User: A lone tyrosine on a helix stands out in this site on a bacterial type II toxin of the RelE/ParE family. A nanobody is the binder, and both chains are numbered sequentially, without an antibody scheme.

Target: MFCIFTAQAETDLESIADYIALDNPARALSFVQEIRERCRHIAHAPRGYPLAPEYGEDIRKLPFGNYLILYTLQADDIVILHIPHSARDLPVHS

Starting nanobody: EVQLVESGGGTVQPGGSLRLSCEVSGTIDNILLYGWDRQAPGKQRELVATILDNDRTLYADSVKGRFAISRDKDKNTVYLEMNNLKPEDTAVYYCDVLWIDSETGGSKISWGQGTQVTVSS

Structure prediction before any mutation:
């Protein structure tokens, strides 16, 4: 089971990194690495995170800091769809 | 908003081939993935193939090596090439897209009407 990012999810990561780098370039790099590592751990329990029907059928959400990692299962793989800013949880878990 | 129109279904003998097409229109810049699902009578809808916005492809184990998903970006069309068809491939095949609604920021899935594929002698 592999964790695969859409092009949109990669663009989201770049935008997150750019935002953080305005104040802390080293943290921007480490935060992106932390997101990627958290995504790889989804494989331990792919269906263990809550469904997010507000984001669509078969979409699951994984909160990480001020962001939501939205993903779905496709065949035997985890697809990271996009990583929006959590409007309701800002900055609840930062 | 995204609209999908499927075509290419039909009846073939075992071992035959078909090519399904799905023309996608509307707000195509926000599409994250395109897919084909199928539903046989009395069974749950199941994933067949997916192509991501970076052209990576994923397949159900039951169709690997026989089916190929592709797209033509100039025509906004997604294809499913089905080869070596078997009776168990008989189903209604649905094209789908997962996309971001720019007004809400949320993801949505849009489905086509479906096209029948029947594999019988």
């Amino acid at each position: 089971m592999f964790c695969i990012f859409t092009a949109q999810a990669e663009t989201d990561l770049e935008s997150i990194a750019d935002y953080i780098a305005l104040d802390n370039p080293a943290r921007a790099l480490s935060f992106v690495q932390e997101i990627r590592e958290r995504c790889r751990h989804i494989a331990h329990a792919p269906r263990g995170y809550p469904l997010a029907p507000e984001y669509g059928e078969d979409i699951r959400k994984l909160p990480f800091g001020n962001y939501l990692i939205l993903y779905t299962l496709q065949a035997d793989d985890i697809v990271i769809l996009h990583i929006p800013h959590s409007a309701r949880d800002l900055p609840v878990h930062s | 908003e995204v609209q999908l129109v499927e075509s290419g279904g039909g009846t073939v003998q075992p071992g035959g081939s078909l090519r399904l097409s799905c023309e996608v229109s509307g707000t195509i810049d926000n599409i994250l993935l395109y897919g084909w699902d199928r539903q046989a009578p009395g069974k749950q809808r199941e994933l067949v193939a997916t192509i991501l916005d970076n052209d990576r492809t994923l397949y159900a184990d039951s169709v690997k090596g026989r089916f190929a998903i592709s797209r033509d970006k100039d025509k906004n069309t997604v294809y499913l090439e089905m080869n070596n068809l078997k009776p168990e491939d008989t189903a209604v095949y649905y094209c789908d897209v997962l996309w971001i609604d720019s007004e809400t920021g949320g993801s949505k899935i849009s489905w086509g009407q479906g096209t029948q594929v029947t594999v019988s002698s």

How should I read the trials?

Reply: All structures and effects on binding are a prediction model's best guesses, not measurements. Each trial makes substitutions in the parent, the best nanobody so far, and is compared with it.

User: Is the variant with L to V at position 32, in CDR1, predicted to bind more strongly?

Reply: No, it appears comparable, so the parent stays. L32 rests against target Q8 and L81. The shorter valine keeps only Q8, which suggests that reaching L81 from here is dispensable.

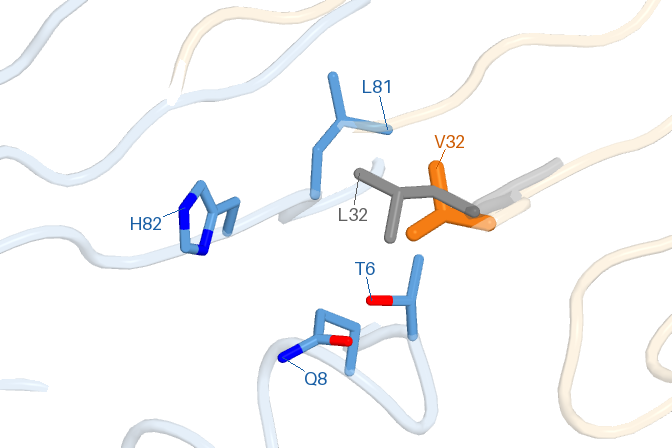
L to V at position 32 near target T6, Q8, L81 and H82, with the old side chain gray, the new one orange and the target blue. Throughout, dashed lines are the polar contacts of just the one model drawn; only those that persist from model to model count as bonds in the text.

User: Does pairing L to F at position 32 with S to Y at position 107, in CDR3, gain or lose affinity?

Reply: Neither; predicted affinity is conserved, and neither is kept. F32 has leucine's partners. Where S107 only grazes the target, Y107 forms a backbone hydrogen bond with target Y55 and lies against Y55, I59 and L81. Binder L58 gains target I4, while binder I100 loses target H82. These extra contacts bring no net benefit.

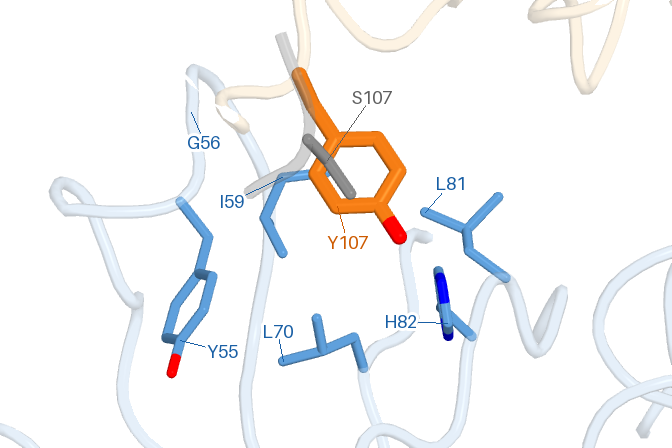
S to Y at position 107 beside target Y55, I59, L81 and H82.

User: Could I to N at position 100, in CDR3, weaken the interaction?

Reply: Yes, it is predicted to weaken it greatly and is dropped. I100 sits against target Q8 and H82, whereas the variant has no reliable placement. The small polar amide probably cannot replace that hydrocarbon surface.

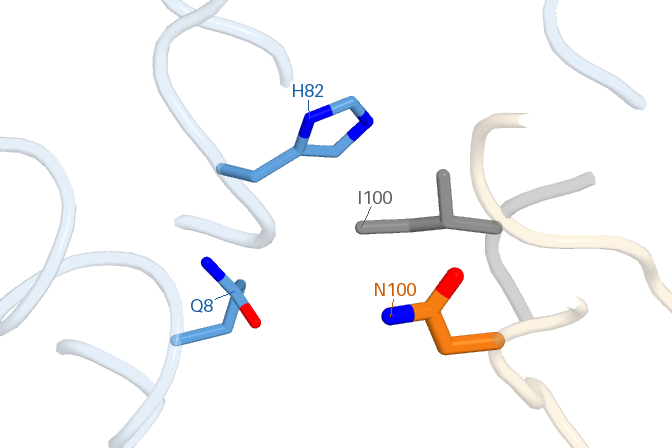
I to N at position 100, laid onto the parent's pose, near target Q8 and H82.

User: Do L to V at position 52 and D to W at position 53, both in CDR2, leave the target more firmly bound?

Reply: No, far less firmly in the prediction, so both are discarded. L52 contacts target V79. D53 nestles against target T6 and A7 and hydrogen-bonds to the backbone of A7 and Q8. The variant finds no convincing pose. Tryptophan cannot mimic a carboxylate, but the shortened 52 may share the blame.

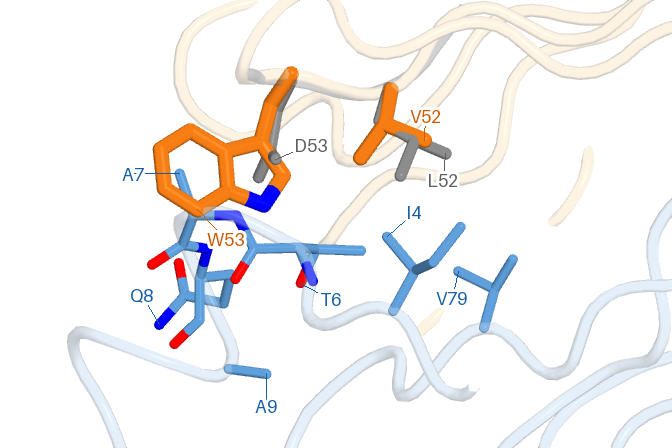
L to V at position 52 and D to W at position 53, laid onto the parent's pose, near target T6, A7, Q8 and V79.

User: With D to M at position 53 and I to F at position 109, in CDR3, should we expect improvement?

Reply: No, expect a steep decline; the parent stands. The model cannot settle on a complex. Methionine gives up the aspartate's hydrogen bonds, and phenylalanine adds bulk where I109 meets target E57. Their effects cannot be separated here.

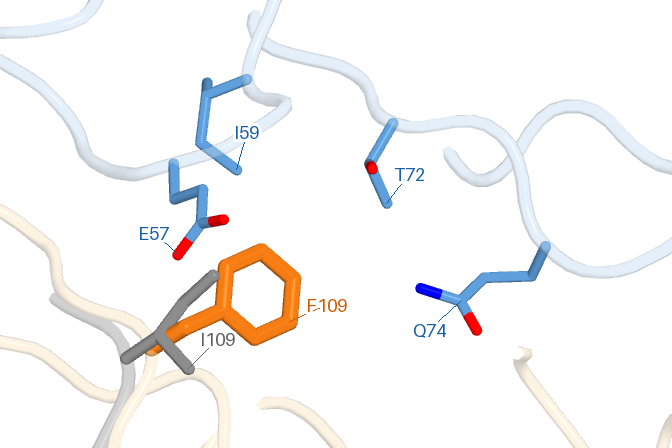
I to F at position 109, laid onto the parent's pose, near target E57, I59, T72 and Q74.

User: Does G to L at position 106, in CDR3, lose affinity?

Reply: Yes, much of the predicted affinity is lost, and glycine stays. G106 only brushes target Y55, yet the variant's pose becomes uncertain. Leucine may lack room, or the loop may need a backbone shape that glycine adopts more easily.

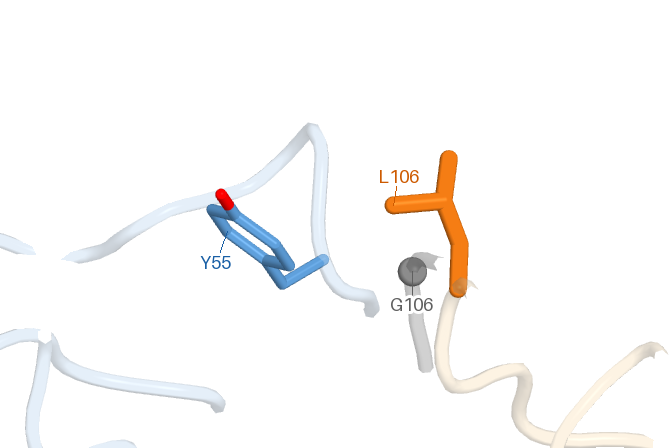
G to L at position 106, laid onto the parent's pose, near target Y55.

User: Is L to N at position 32 predicted to bind more strongly?

Reply: No, it appears far weaker and is set aside. Leucine's packing with target Q8 and L81 gives way to an unresolved pose. Since valine is tolerated, the likely problem is polarity rather than size.

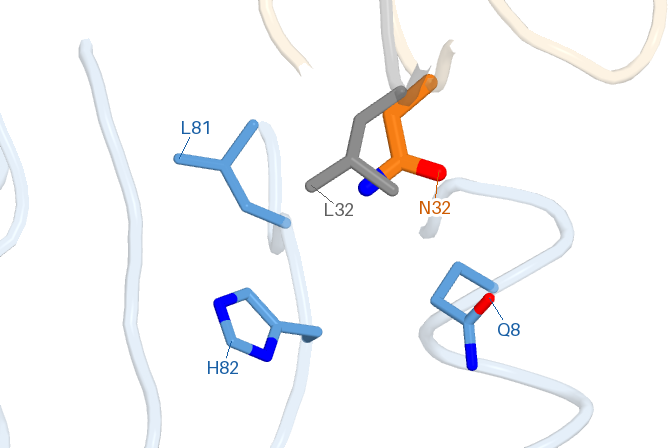
L to N at position 32, laid onto the parent's pose, near target Q8, L81 and H82.

User: Explain whether L to E at position 33, in CDR1, gains or loses affinity.

Reply: It loses heavily in the prediction and is not kept. L33 lies just within reach of target Q74 and L81, and the glutamate variant cannot be placed dependably. Burying a charge beside that leucine is plausibly costly, however light the original contact.

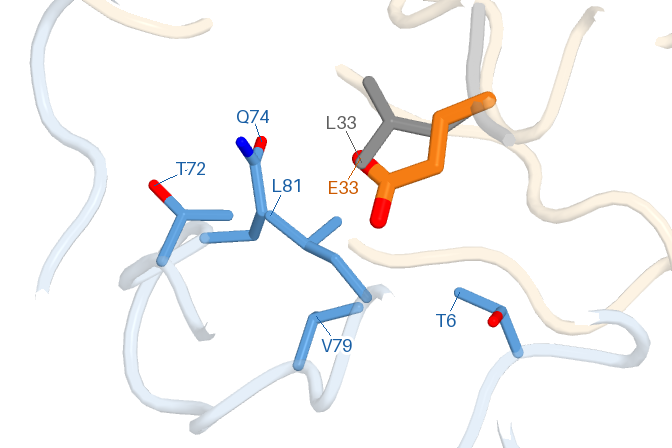
L to E at position 33, laid onto the parent's pose, near target Q74, V79 and L81.

User: Could I to R at position 109 weaken the interaction?

Reply: Unlikely; it is predicted to strengthen it greatly, and this variant becomes the parent. I109 leans on target E57, while R109 only skims target E57, D58, T72 and Q74. A positive charge near two acidic residues may help, but no salt bridge shows, and the contacts alone do not explain so large a gain.

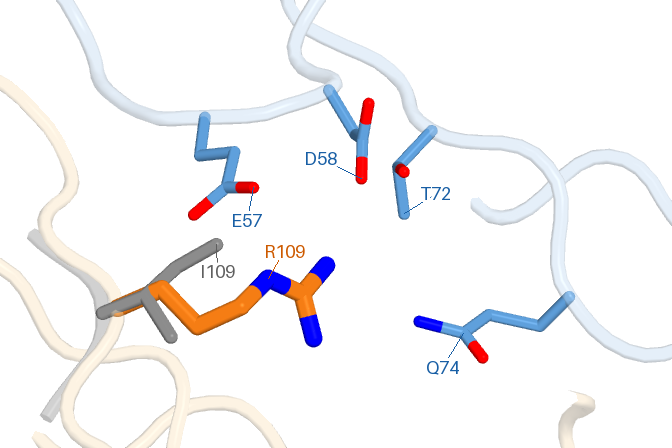
I to R at position 109 near target E57, D58, T72 and Q74.

User: Does D to L at position 53 leave the target more firmly bound?

Reply: No, far less firmly by prediction, so aspartate stays. The variant has no trustworthy pose, and this time position 53 is changed alone. Leucine is similar in size but cannot accept hydrogen bonds from the backbone of target A7 and Q8. Aspartate probably caps the start of that helix, which would also fit the tryptophan and methionine results.

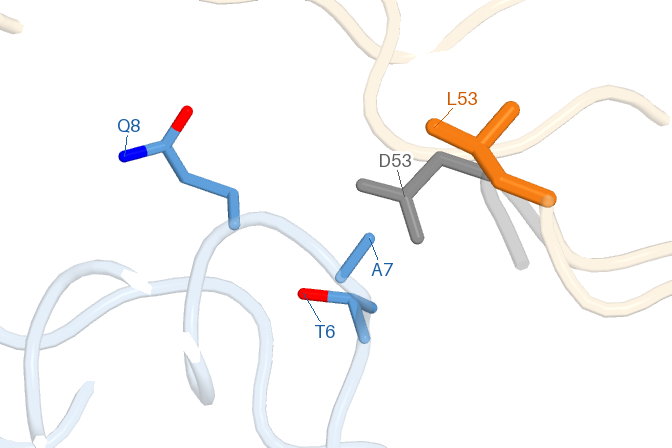
D to L at position 53 beside target T6, A7 and Q8.

User: If we introduce S to F at position 107, should we expect improvement?

Reply: Yes, improvement is expected, and it is carried forward. In this parent, S107 hydrogen-bonds to target H82. F107 instead makes a backbone hydrogen bond with target Y55 and settles its ring among Y55, I59, L70, L81 and H82. Covering this largely hydrophobic patch seems to outweigh losing both the serine's bond and binder L98's contact with target I59.

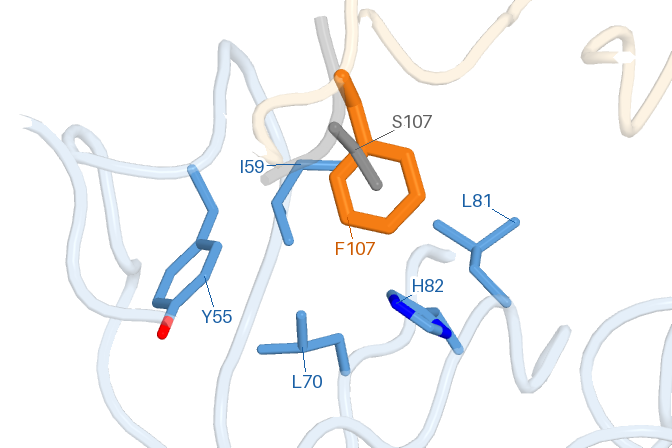
S to F at position 107 among target Y55, I59, L70, L81 and H82.

User: Does T to S at position 104, in CDR3, lose affinity?

Reply: No, predicted affinity is preserved, and the parent is unchanged. Either residue scarcely reaches target P91, so the threonine's methyl group seems to contribute little.

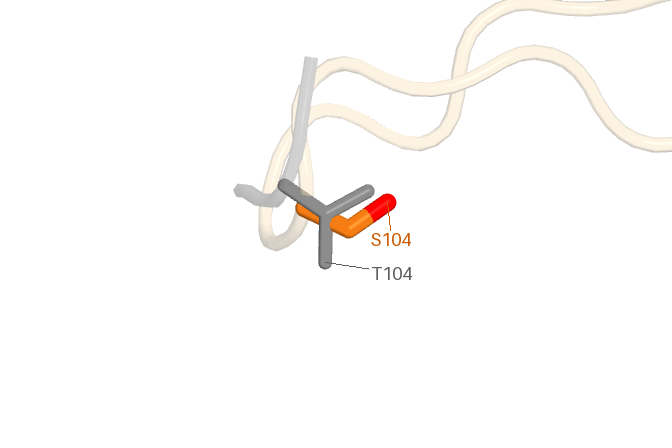
T to S at position 104, with no target residue close enough to draw.

User: Is the variant with R to Y at position 56 and L to I at position 58, both in CDR2, predicted to bind more strongly?

Reply: Yes, it appears stronger, and both join the parent. Y56 lies on target I4, as arginine does. I58 keeps target Q74 and D77 but lets go of I4. Binder L52 picks up I4, and binder L33 gains target L81. A ring may suit nonpolar I4 better than a charged side chain, but the credit belongs to the pair.

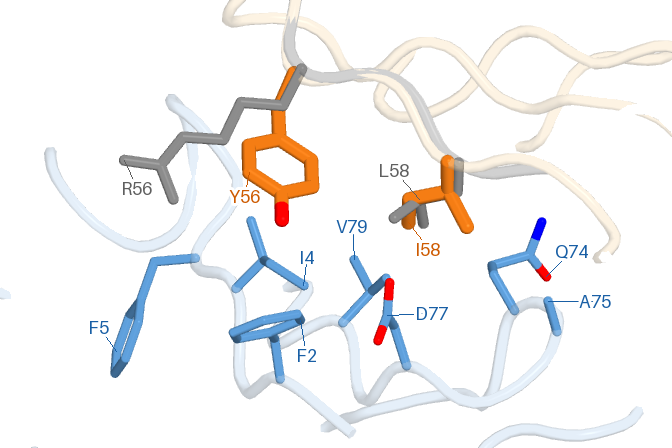
R to Y at position 56 and L to I at position 58 near target F2, I4, Q74 and D77.

User: Does L to Y at position 32 gain or lose affinity?

Reply: Neither; predicted affinity is conserved, so leucine remains. Y32 adds target T6 to Q8 and L81. Meanwhile binder L33, I100 and F107 lose target L81, H82 and Y55, respectively. The ring seems to supply enough nonpolar surface, while trading one contact for others.

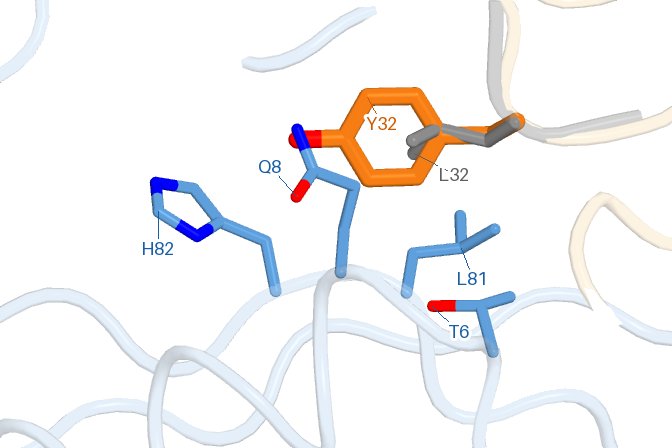
L to Y at position 32 near target T6, Q8, L81 and H82.

User: Could Y to F at position 56 weaken the interaction?

Reply: Unlikely; it should stay similar in the model, and tyrosine is retained. Both rings rest on target I4, so the hydroxyl appears unnecessary.

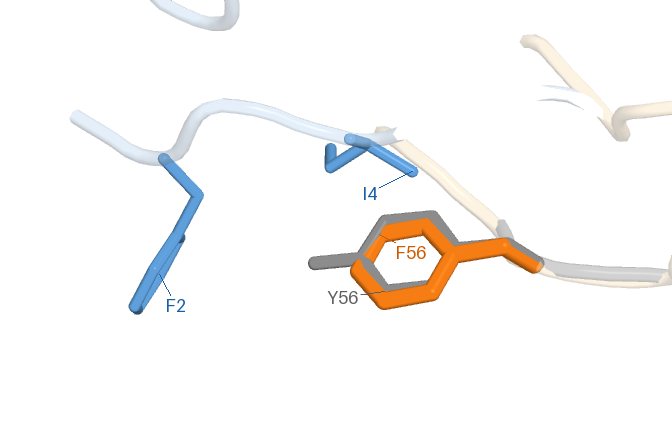
Y to F at position 56 beside target F2 and I4.

User: Do Y to R at position 56 and F to S at position 107 leave the target more firmly bound?

Reply: No, less firmly in the prediction, so both reversions are rejected. R56 still meets target I4. S107 keeps the backbone bond with target Y55 and hydrogen-bonds to H82, but the ring's packing is gone. Binder I58 trades target D77 for I4, I100 gains Q8, and L33 loses Q74 and L81. The earlier gain from F107 alone suggests that losing it explains at least part of the decline.

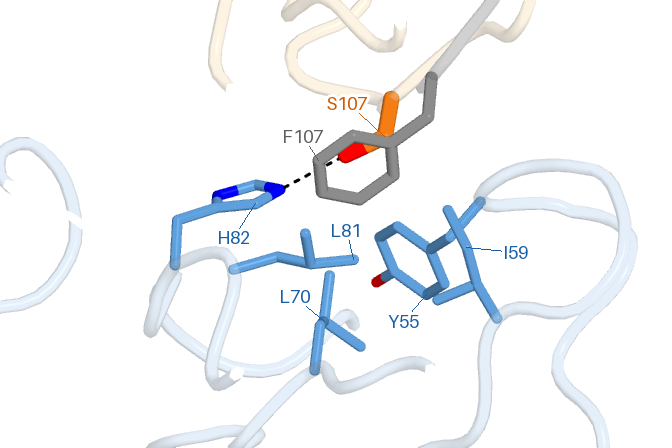
F to S at position 107 near target Y55, I59, L70, L81 and H82.

User: With Y to F at position 56 and I to V at position 58, should we expect improvement?

Reply: No, expect no meaningful change; the parent holds. F56 keeps target I4, and the smaller V58 still reaches target Q74 and D77. Binder T104 gains a backbone hydrogen bond with target V92, without evident net benefit.

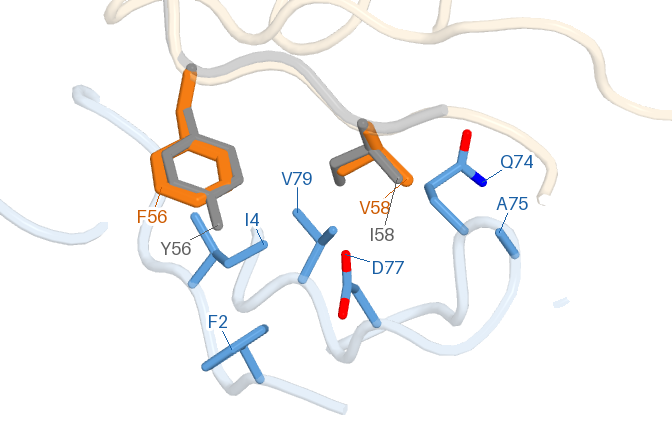
Y to F at position 56 and I to V at position 58 near target I4, Q74 and D77.

User: Does F to Y at position 107 lose affinity?

Reply: Yes, predicted affinity is lost, and phenylalanine stays. Y107 has the same partners and backbone bond, though binder L33 loses target L81. The contacts explain little; the hydroxyl may be poorly accommodated near target I59 and L70. That could also be why the earlier Y107 pairing brings no gain.

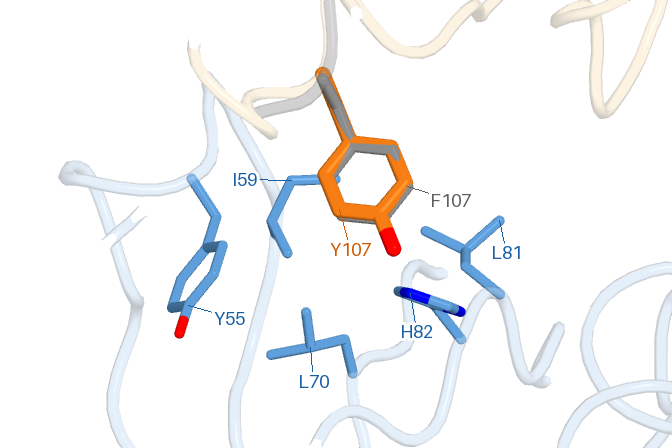
F to Y at position 107 among target Y55, I59, L70, L81 and H82.

User: Is the variant with L to F at position 33 and T to S at position 104 predicted to bind more strongly?

Reply: No, it appears comparable, and neither is adopted. F33 contacts target Q74 and L81, as leucine does. T104 has no stable partner, whereas S104 makes a backbone hydrogen bond with target V92, again without a net gain. Position 33 seems to accept a larger nonpolar group, unlike glutamate.

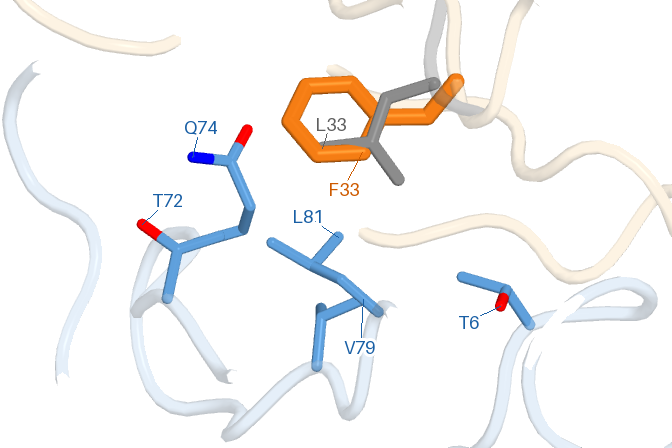
L to F at position 33 near target Q74, V79 and L81.

User: Which design is best overall?

Reply: The one with R to Y at position 56, L to I at position 58, S to F at position 107 and I to R at position 109. It is predicted to bind far better than the start, with a confidently modelled interface.

Final nanobody: EVQLVESGGGTVQPGGSLRLSCEVSGTIDNILLYGWDRQAPGKQRELVATILDNDYTIYADSVKGRFAISRDKDKNTVYLEMNNLKPEDTAVYYCDVLWIDSETGGFKRSWGQGTQVTVSS

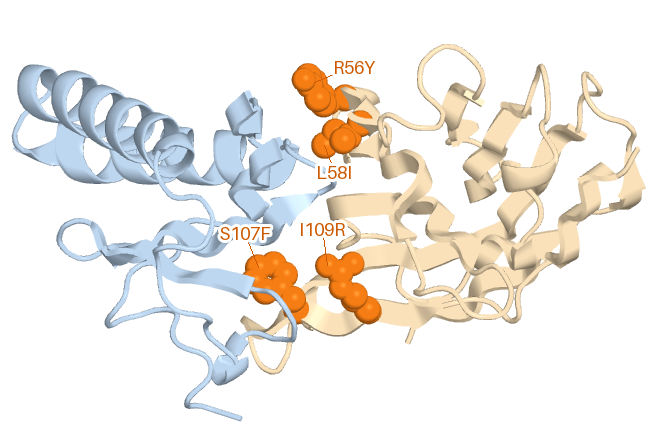
The whole final complex, with the target pale blue, the binder pale orange and side chains that differ from the start as orange spheres.

User: What does this target want from a binder?

Reply: The predictions favor nonpolar cover for the target's strands, held in place by a few polar contacts. At binder position 107 they prefer phenylalanine, set among target Y55, I59, L70, L81 and H82. At 53 they favor aspartate, bonded to the backbone of target A7 and Q8. Arginine at 109, near target E57 and D58, gives the largest predicted gain, though its mechanism is uncertain.

Binder positions 32 and 33 favor hydrophobic or aromatic side chains near target L81, with latitude in size, and 100 favors isoleucine against target H82. Either tyrosine or phenylalanine serves at 56, over target I4, alongside isoleucine or valine at 58. Binder T50 and N54 hydrogen-bond to target Q74 and the F5 backbone, but go untested.

The predictions disfavor asparagine at 32 or 100, glutamate at 33, hydrophobic replacements for D53, leucine in place of G106, and a hydroxyl on the ring at 107.